Side-chain replacements in a minibinder against a DUF309 protein

A tryptophan on one helix of the target is the most distinctive residue of this site, with a methionine beside it and several acidic side chains nearby. The target is a DUF309 domain-containing protein from Cyanophyceae, possibly a single domain of it, and the binder is an 87-residue helical minibinder. Everything said here about structures and binding comes from computed predictions, not measurements.

Target sequence: MRSLTKTEEYMALDLNSIQFLEAIAQFNKQEFYTCHDLLEAIWMDAYYPEKTFYQGLLQIAVGLYHLGNSNYKGSMILLGEGIGRLRDFQPEYKGVNVSQLIQDSAELLSKIQKSGKGELESKILKLPEIVYISSDEEP

Starting binder sequence: MTKEEQREEFRKRMFKRFLKKFLRFLKNVDFYFEFFLEIVEKNGLSGEEAFELFEKLVKFIASKFLELIEQFPEDYRERERMLFEAQ

Structure prediction before any mutation:
């Protein structure tokens, strides 16, 4: 096609692959504030049902941001909510291994819930990573 | 940065996001009316046919505007909760 219609521009705004890949990269570098800022833009421009998926990812990223700032209550709340929102996108959605992210996030959430505050402050926690599988799409 | 300064930065960022979404909406409206006129002219629509198509287009545009003004405050409050009130 030589040009895009306004409807096609609307749909292109919902498919922001470059920003999404950058958000994943920042998540995996544990740059959760940067990740959440990128996901915010994607989420606010998204439509249902994918808007729910982006919200789930955003909540996990913000939960990990709060964990890094020793806000354990905020971390537990947002991790739990994010896991719940991602449930319906299993096993895989938008190239993300959703089941693995849920499992790793739930495991972390359990550790936070069972630990005392002093123990958490002195403990090195393994944080979830997003496993992304790029696909070759037909033109 | 203080908590109140962080909230003010948030409000400014959200206002800029709303303005960008609203300006994009206006650009789309202009584009849809251009297509409407093109369809009417190229297909030789009767006045009745053109009016029926115009009515549908206006209702579609109105629904898109309502989505914007209803969804954005919900998103704003959810982000505010995530950043400042889930603590």
């Amino acid at each position: 096609m030589r040009s895009l219609t306004k409807t096609e521009e609307y749909m292109a705004l919902d498919l922001n692959s470059i920003q999404f890949l950058e958000a994943i990269a920042q998540f995996n570098k544990q740059e959760f504030y940067t990740c959440h800022d990128l996901l915010e833009a994607i989420w606010m421009d998204a439509y249902y049902p994918e808007k729910t998926f982006y919200q789930g990812l955003l909540q996990i990223a913000v939960g990990l941001y709060h964990l890094g700032n020793s806000n354990y209550k905020g971390s537990m709340i947002l991790l739990g909510e994010g896991i719940g929102r991602l449930r319906d996108f299993q096993p895989e959605y938008k190239g993300v291994n959703v089941s693995q992210l849920i499992q790793d996030s739930a495991e972390l959430l359990s550790k936070i819930q069972k630990s005392g505050k002093g123990e958490l402050e002195s403990k090195i926690l393994k944080l979830p990573e997003i496993v992304y599988i790029s696909s070759d799409e037909e033109p | 940065m203080t908590k109140e300064e962080q909230r003010e930065e948030f409000r400014k960022r959200m206002f800029k996001r709303f303005l960008k979404k609203f300006l994009r909406f206006l650009k789309n409206v202009d584009f849809y009316f251009e297509f409407f006129l093109e369809i009417v002219e190229k297909n030789g629509l009767s006045g009745e046919e053109a009016f029926e198509l115009f009515e549908k287009l206006v209702k579609f545009i109105a629904s898109k505007f309502l989505e914007l003004i209803e969804q954005f405050p919900e998103d704003y409050r959810e982000r505010e909760r995530m950043l400042f009130e889930a603590q």

At the start, the binder's first helix presents Arg13, Arg17, Lys21 and Arg24 to the target's acidic Asp37, Glu40 and Asp45. Its second helix lies against the target's Trp43 and Met44 and extends toward Leu58, Val62 and Leu78. Each design makes its replacements in the running best, initially the starting binder, and is compared with it.

The first design, with R17K, K27I and E78D, is predicted to bind far worse. No reliable pose emerges, so the new contacts are unknown. Binder Arg17 had paired with the target's Glu40, and binder Glu78 had hydrogen-bonded to the target's Gln55. Both replacements keep the charge but shorten the reach, which may matter more than the change at position 27, away from the interface.

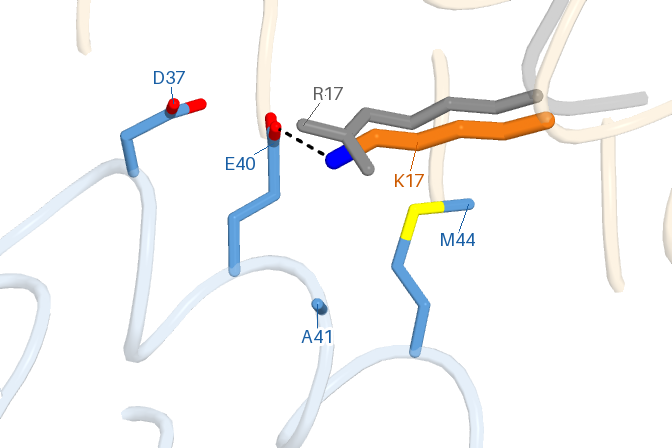
R17K beside target Asp37, Glu40, Ala41 and Met44, with the old side chain gray, the new one orange and target residues blue. Each close-up shows one of several predicted models, with close polar atoms joined by dashes; the description keeps to bonds found in a majority of the models.

K27R, E67P and L83R together come out far behind in the prediction, again without a dependable pose. Binder Glu67 only grazes the target, but proline there could disrupt the second helix. Arginine also puts a charge where binder Leu83 rested on the target's His36. Either could be responsible.

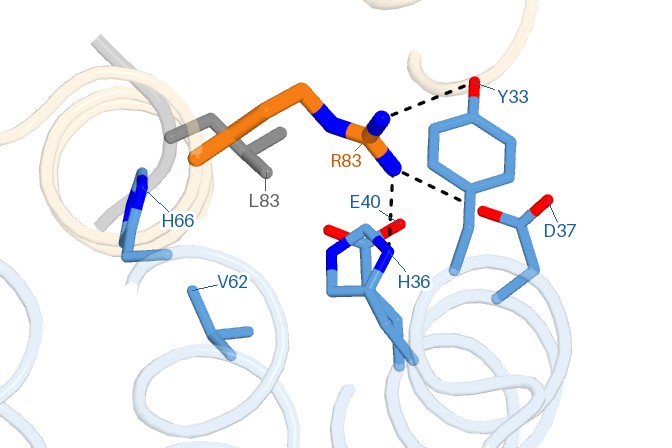
L83R near target Tyr33, His36, Asp37 and Glu40.

Combining K56E, R79S and Q87N is predicted to strengthen binding, and this design becomes the running best. Binder Arg79 had contacted the target's His36, Trp43 and Leu58 and formed a salt bridge with Glu40. Ser79 keeps just a hydrogen bond to Glu40, while binder Arg17 gains one to the backbone of target Asp37. The smaller residue may relieve crowding, although its effect cannot be separated from those of binder Glu56, off the interface, and Asn87, at its edge.

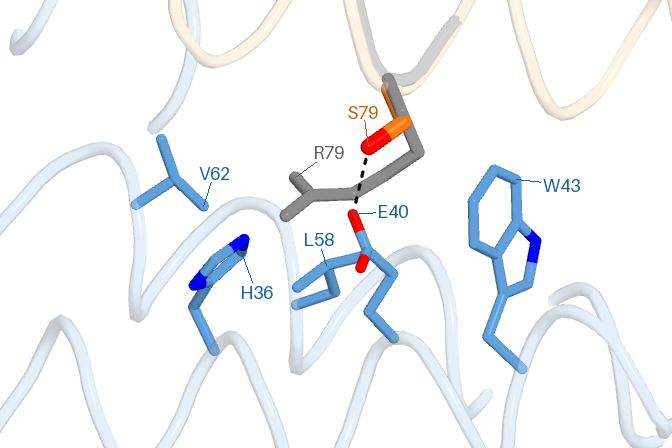
R79S among target His36, Glu40, Trp43 and Leu58.

With E78I, R81I and L83Y, the design is a far poorer predicted binder. Binder Ile78 still lies against the target's Trp43 but cannot hydrogen-bond to Gln55, and binder Ile81 gives up the salt bridge to target Glu81. Binder Tyr83 adds a hydrogen bond to target His36, which seems not to compensate for the lost polar contacts.

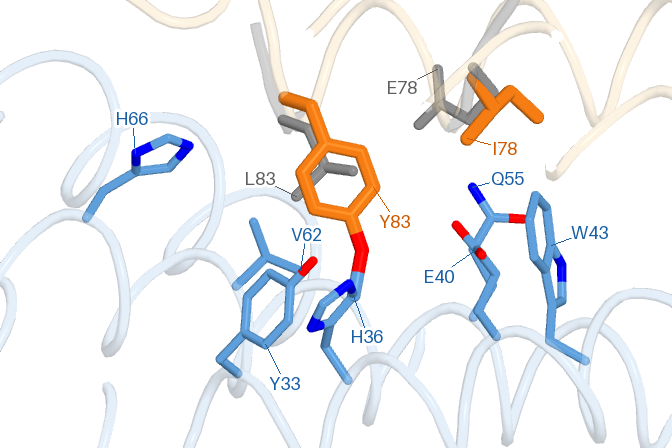
L83Y and E78I with target His36, Trp43 and Gln55.

F10E, R17K and N87E are predicted to be very harmful as a set. Binder Lys17 retains the salt bridge to target Glu40 but loses arginine's contacts with Asp37 and Ala41. The pose shifts, and binder Arg13 loses its salt bridges. Lysine offers fewer hydrogen-bond donors than arginine, and the acid at binder position 10 may be repelled by the target's Glu40.

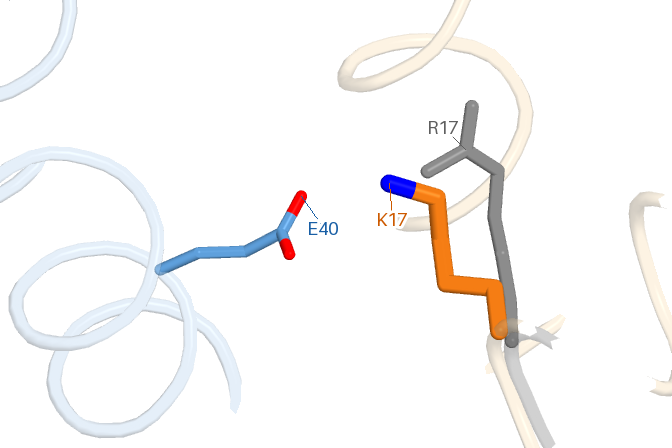
R17K beside target Glu40, with the old binder superimposed on the new pose.

The design carrying E34T, E78M and L83Y is predicted to bind worse. Binder Tyr83 now contacts the target's Tyr33 and Tyr65 instead of His36, and binder Thr34 makes no lasting contact. Binder Met78, like isoleucine before it, covers target Trp43 without the hydrogen bond to Gln55. That bond may matter, but both designs also contain Tyr83.

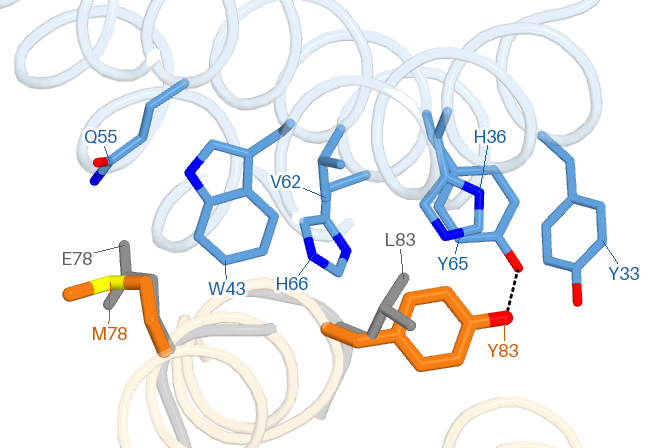
L83Y and E78M with target Tyr33, His36, Trp43, Gln55 and Tyr65.

R17N, R24Q and R81P are predicted to weaken binding greatly, and no trustworthy pose results. The binder loses arginines that had paired with the target's Asp37, Glu40, Asp45 and Glu81, so weaker charge attraction is a likely cause. Proline may also distort the binder's second helix.

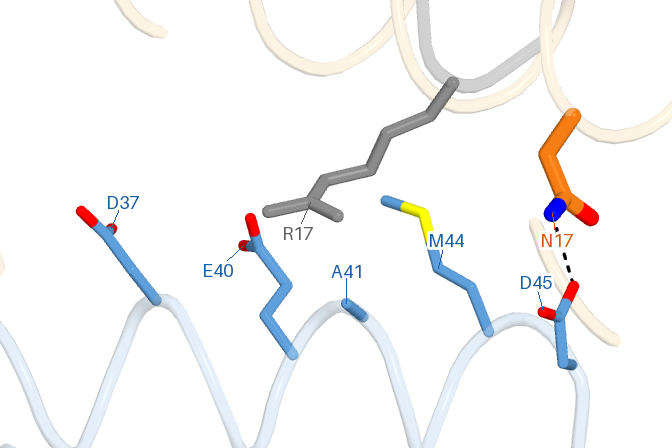
R17N near target Asp37, Glu40, Ala41, Met44 and Asp45.

K3R, F31D and N87Q leave predicted binding about the same, and the running best stays. Binder positions 3 and 31 have no persistent target contact before or after, which probably explains their tolerance. Binder Gln87 makes a backbone hydrogen bond with target Lys73, to no evident benefit.

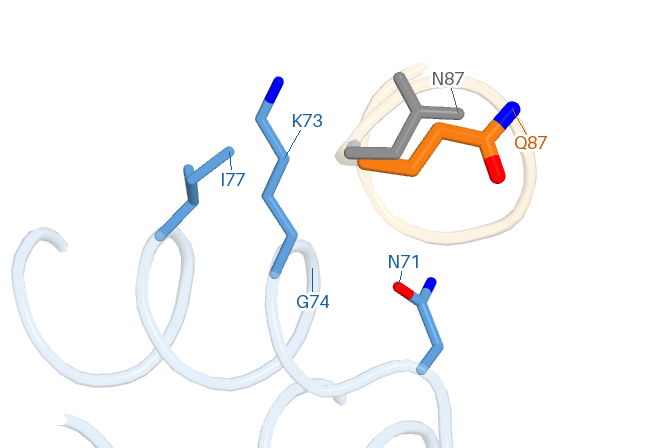
N87Q near target Asn71, Lys73, Gly74 and Ile77.

The prediction puts F10Q, R17W and D75E far behind. Binder Trp17 lies against the target's Glu40, Trp43 and Met44 but cannot form salt bridges, and those of binder Arg13 vanish as the pose moves. Binder Glu75 keeps the pairing with target Lys51 but leaves Met44. Aromatic bulk appears to be a poor substitute for charge on this acidic patch.

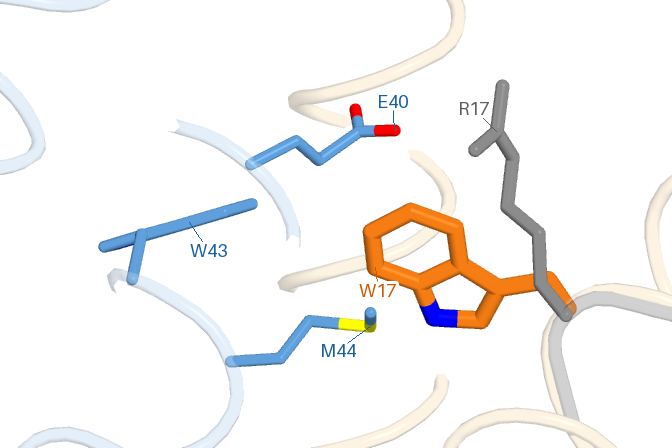
R17W with target Glu40, Trp43 and Met44, the old binder superimposed on the new pose.

Q71K, F72M and A86N give a poorer predicted binder. Binder Met72 loses the contact that phenylalanine made with the target's Met44. In the binder's terminal loop, Asn86 gives up alanine's packing against target Leu78 and its backbone hydrogen bond to Asn71, while binder position 71 stays marginal. The lost nonpolar contacts plausibly account for the decline.

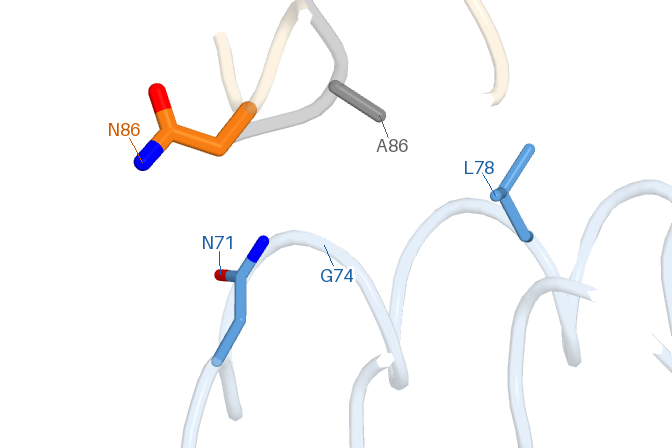
A86N near target Asn71, Gly74 and Leu78.

K27E, I39E and M82I are predicted to be harmless, with no clear gain, and are not kept. Both new glutamates lie off the interface. Binder Ile82 no longer reaches the target's Gln55 and Leu58 but still meets Gln59, Val62 and Leu78, suggesting that this hydrophobic patch accepts more than one shape. Binder Arg17 also loses its hold on target Asp37 without an apparent net cost.

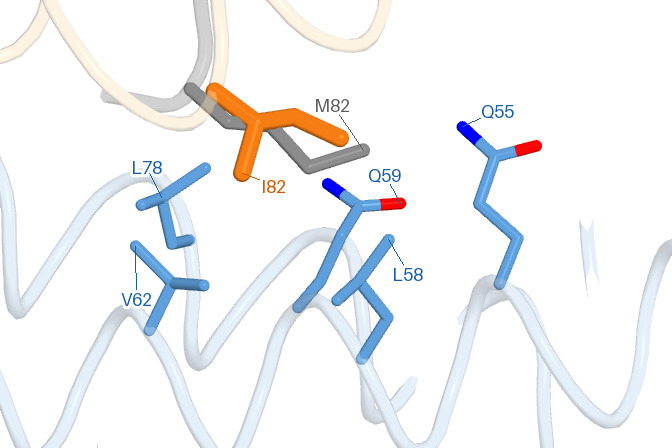
M82I among target Gln55, Leu58, Gln59, Val62 and Leu78.

A design with K21H, F72H and L83I is predicted to bind much worse. Binder Lys21 had bonded to the target's Asp45 and the backbone of Met44, whereas the shorter, mostly neutral histidine only brushes them. Binder His72 hardly reaches target Met44, and the pose shifts. Binder Ile83 keeps target His36 and adds Val62, so the histidines are the likelier cause.

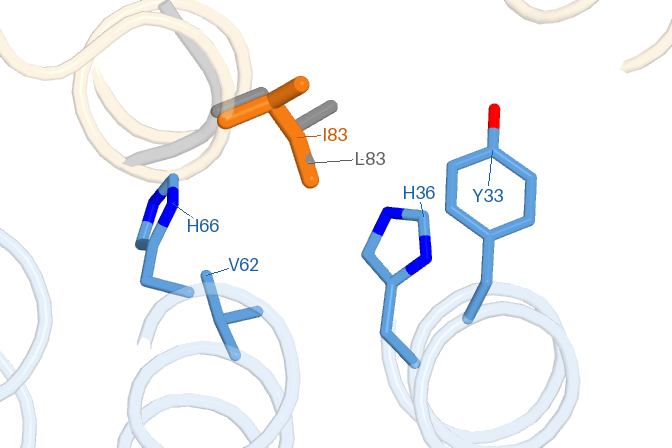
L83I with target Tyr33, His36, Val62 and His66.

R17N, F72W and D75Y come out far behind in the prediction. The binder's new aromatic residues both contact target Met44, but Tyr75 trades the salt bridge with target Lys51 for a hydrogen bond. Binder Asn17 is likewise left with a hydrogen bond to target Glu40. Neutral partners may be inadequate for these charged target residues.

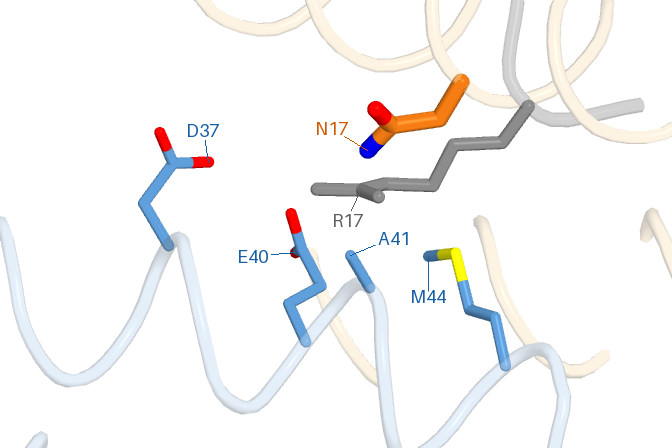
R17N near target Asp37, Glu40, Ala41 and Met44.

P73V, A86P and N87Q are together predicted to be helpful, making this the new running best. Binder Pro86 loses the backbone bond to target Asn71 but rests against His66 and Gly74 as well as Leu78. Nearby, binder Met82 gains contact with target Trp43, and binder Leu83 with Tyr33 and Tyr65. Proline may stiffen the loop, while removing it from position 73, which makes no steady contact, may stabilize the second helix. N87Q appeared earlier in a neutral design and probably contributes less.

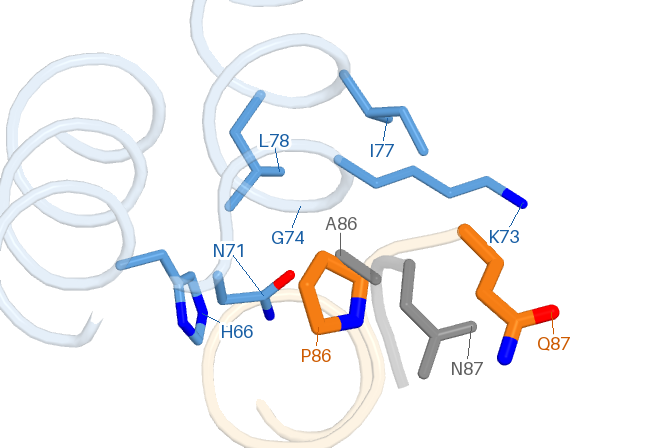
A86P and N87Q with target His66, Asn71, Gly74, Ile77 and Leu78.

E9N, F10R and Q87M are predicted to weaken binding. Binder Arg10 forms a new salt bridge with the target's Glu40, but binder Arg13 and Arg17 lose theirs to it. The added arginine thus seems to compete for an acid that is already engaged. Binder positions 9 and 87 make little contact in either form.

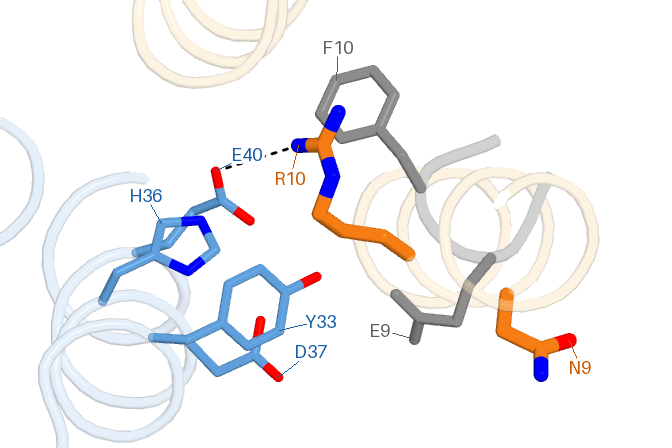
F10R and E9N near target Tyr33, His36, Asp37 and Glu40.

Predicted binding is essentially unchanged by S79A, L83E and Q87M, which are not carried forward. Binder Ala79 stays against target Trp43 without serine's hydrogen bond to Glu40, so that bond looks dispensable. Binder Glu83 hydrogen-bonds to target Tyr33, perhaps offsetting its lost packing on His36 and Tyr65 and its closeness to the like-charged Glu40.

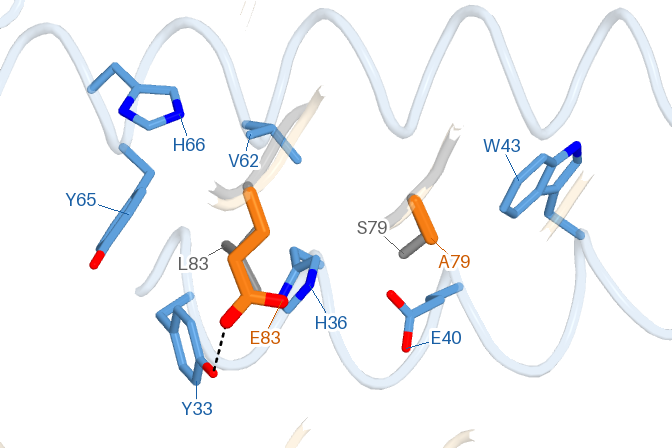
L83E and S79A with target Tyr33, His36, Glu40, Trp43 and Tyr65.

F72L, D75Q and Q87F yield a much poorer predicted binder. Binder Leu72 loses contact with the target's Met44. Binder Gln75 hydrogen-bonds to that residue's backbone but forfeits the salt bridge to target Lys51, and binder Arg24 parts from target Asp45. These losses appear to outweigh the new packing of binder Phe87 against target Lys73 and Ile77.

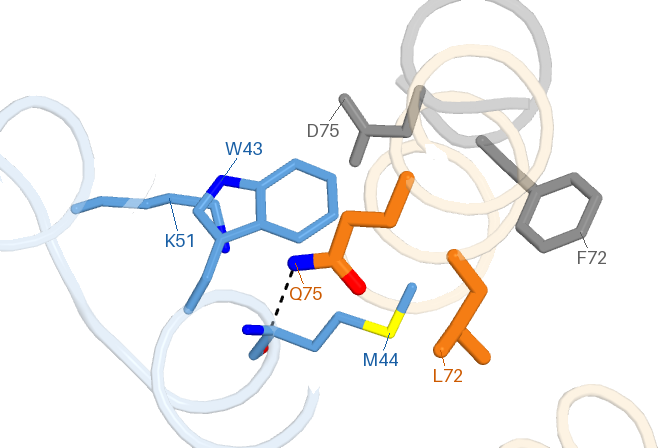
D75Q and F72L with target Trp43, Met44 and Lys51.

The best design overall carries K56E, P73V, R79S and A86P, with position 87 back at its original glutamine. It is predicted to bind far better than the starting binder, and its interface is modelled with confidence.

Final binder sequence: MTKEEQREEFRKRMFKRFLKKFLRFLKNVDFYFEFFLEIVEKNGLSGEEAFELFEELVKFIASKFLELIEQFVEDYRESERMLFEPQ

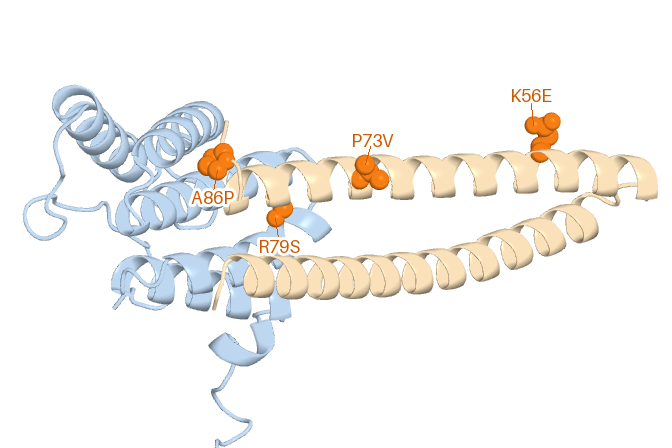
The final complex, with the target pale blue, the binder pale orange and side chains that differ from the start as orange spheres.

The predictions favor a binder that meets the target's Asp37, Glu40 and Asp45 with long basic side chains: Arg13, Arg17, Lys21 and Arg24. Every design replacing Arg17, even with lysine, falls far behind in the prediction, although no replacement is tested alone. Around the target's Trp43 and Met44, the predictions favor binder Met14 and Phe72 for packing, Asp75 to pair with target Lys51, and a small residue at position 79. Binder Glu78 and Arg81 supply polar partners for the target's Gln55 and Glu81.

Toward the binder's end, the predictions favor a hydrophobic residue at position 82 and Pro86 against the target's Leu78. Leu83 fits the target's aromatic patch, with glutamate also tolerated. They argue against neutralizing the established salt bridges, adding charge at binder position 10, replacing Phe72, or introducing proline into the second helix.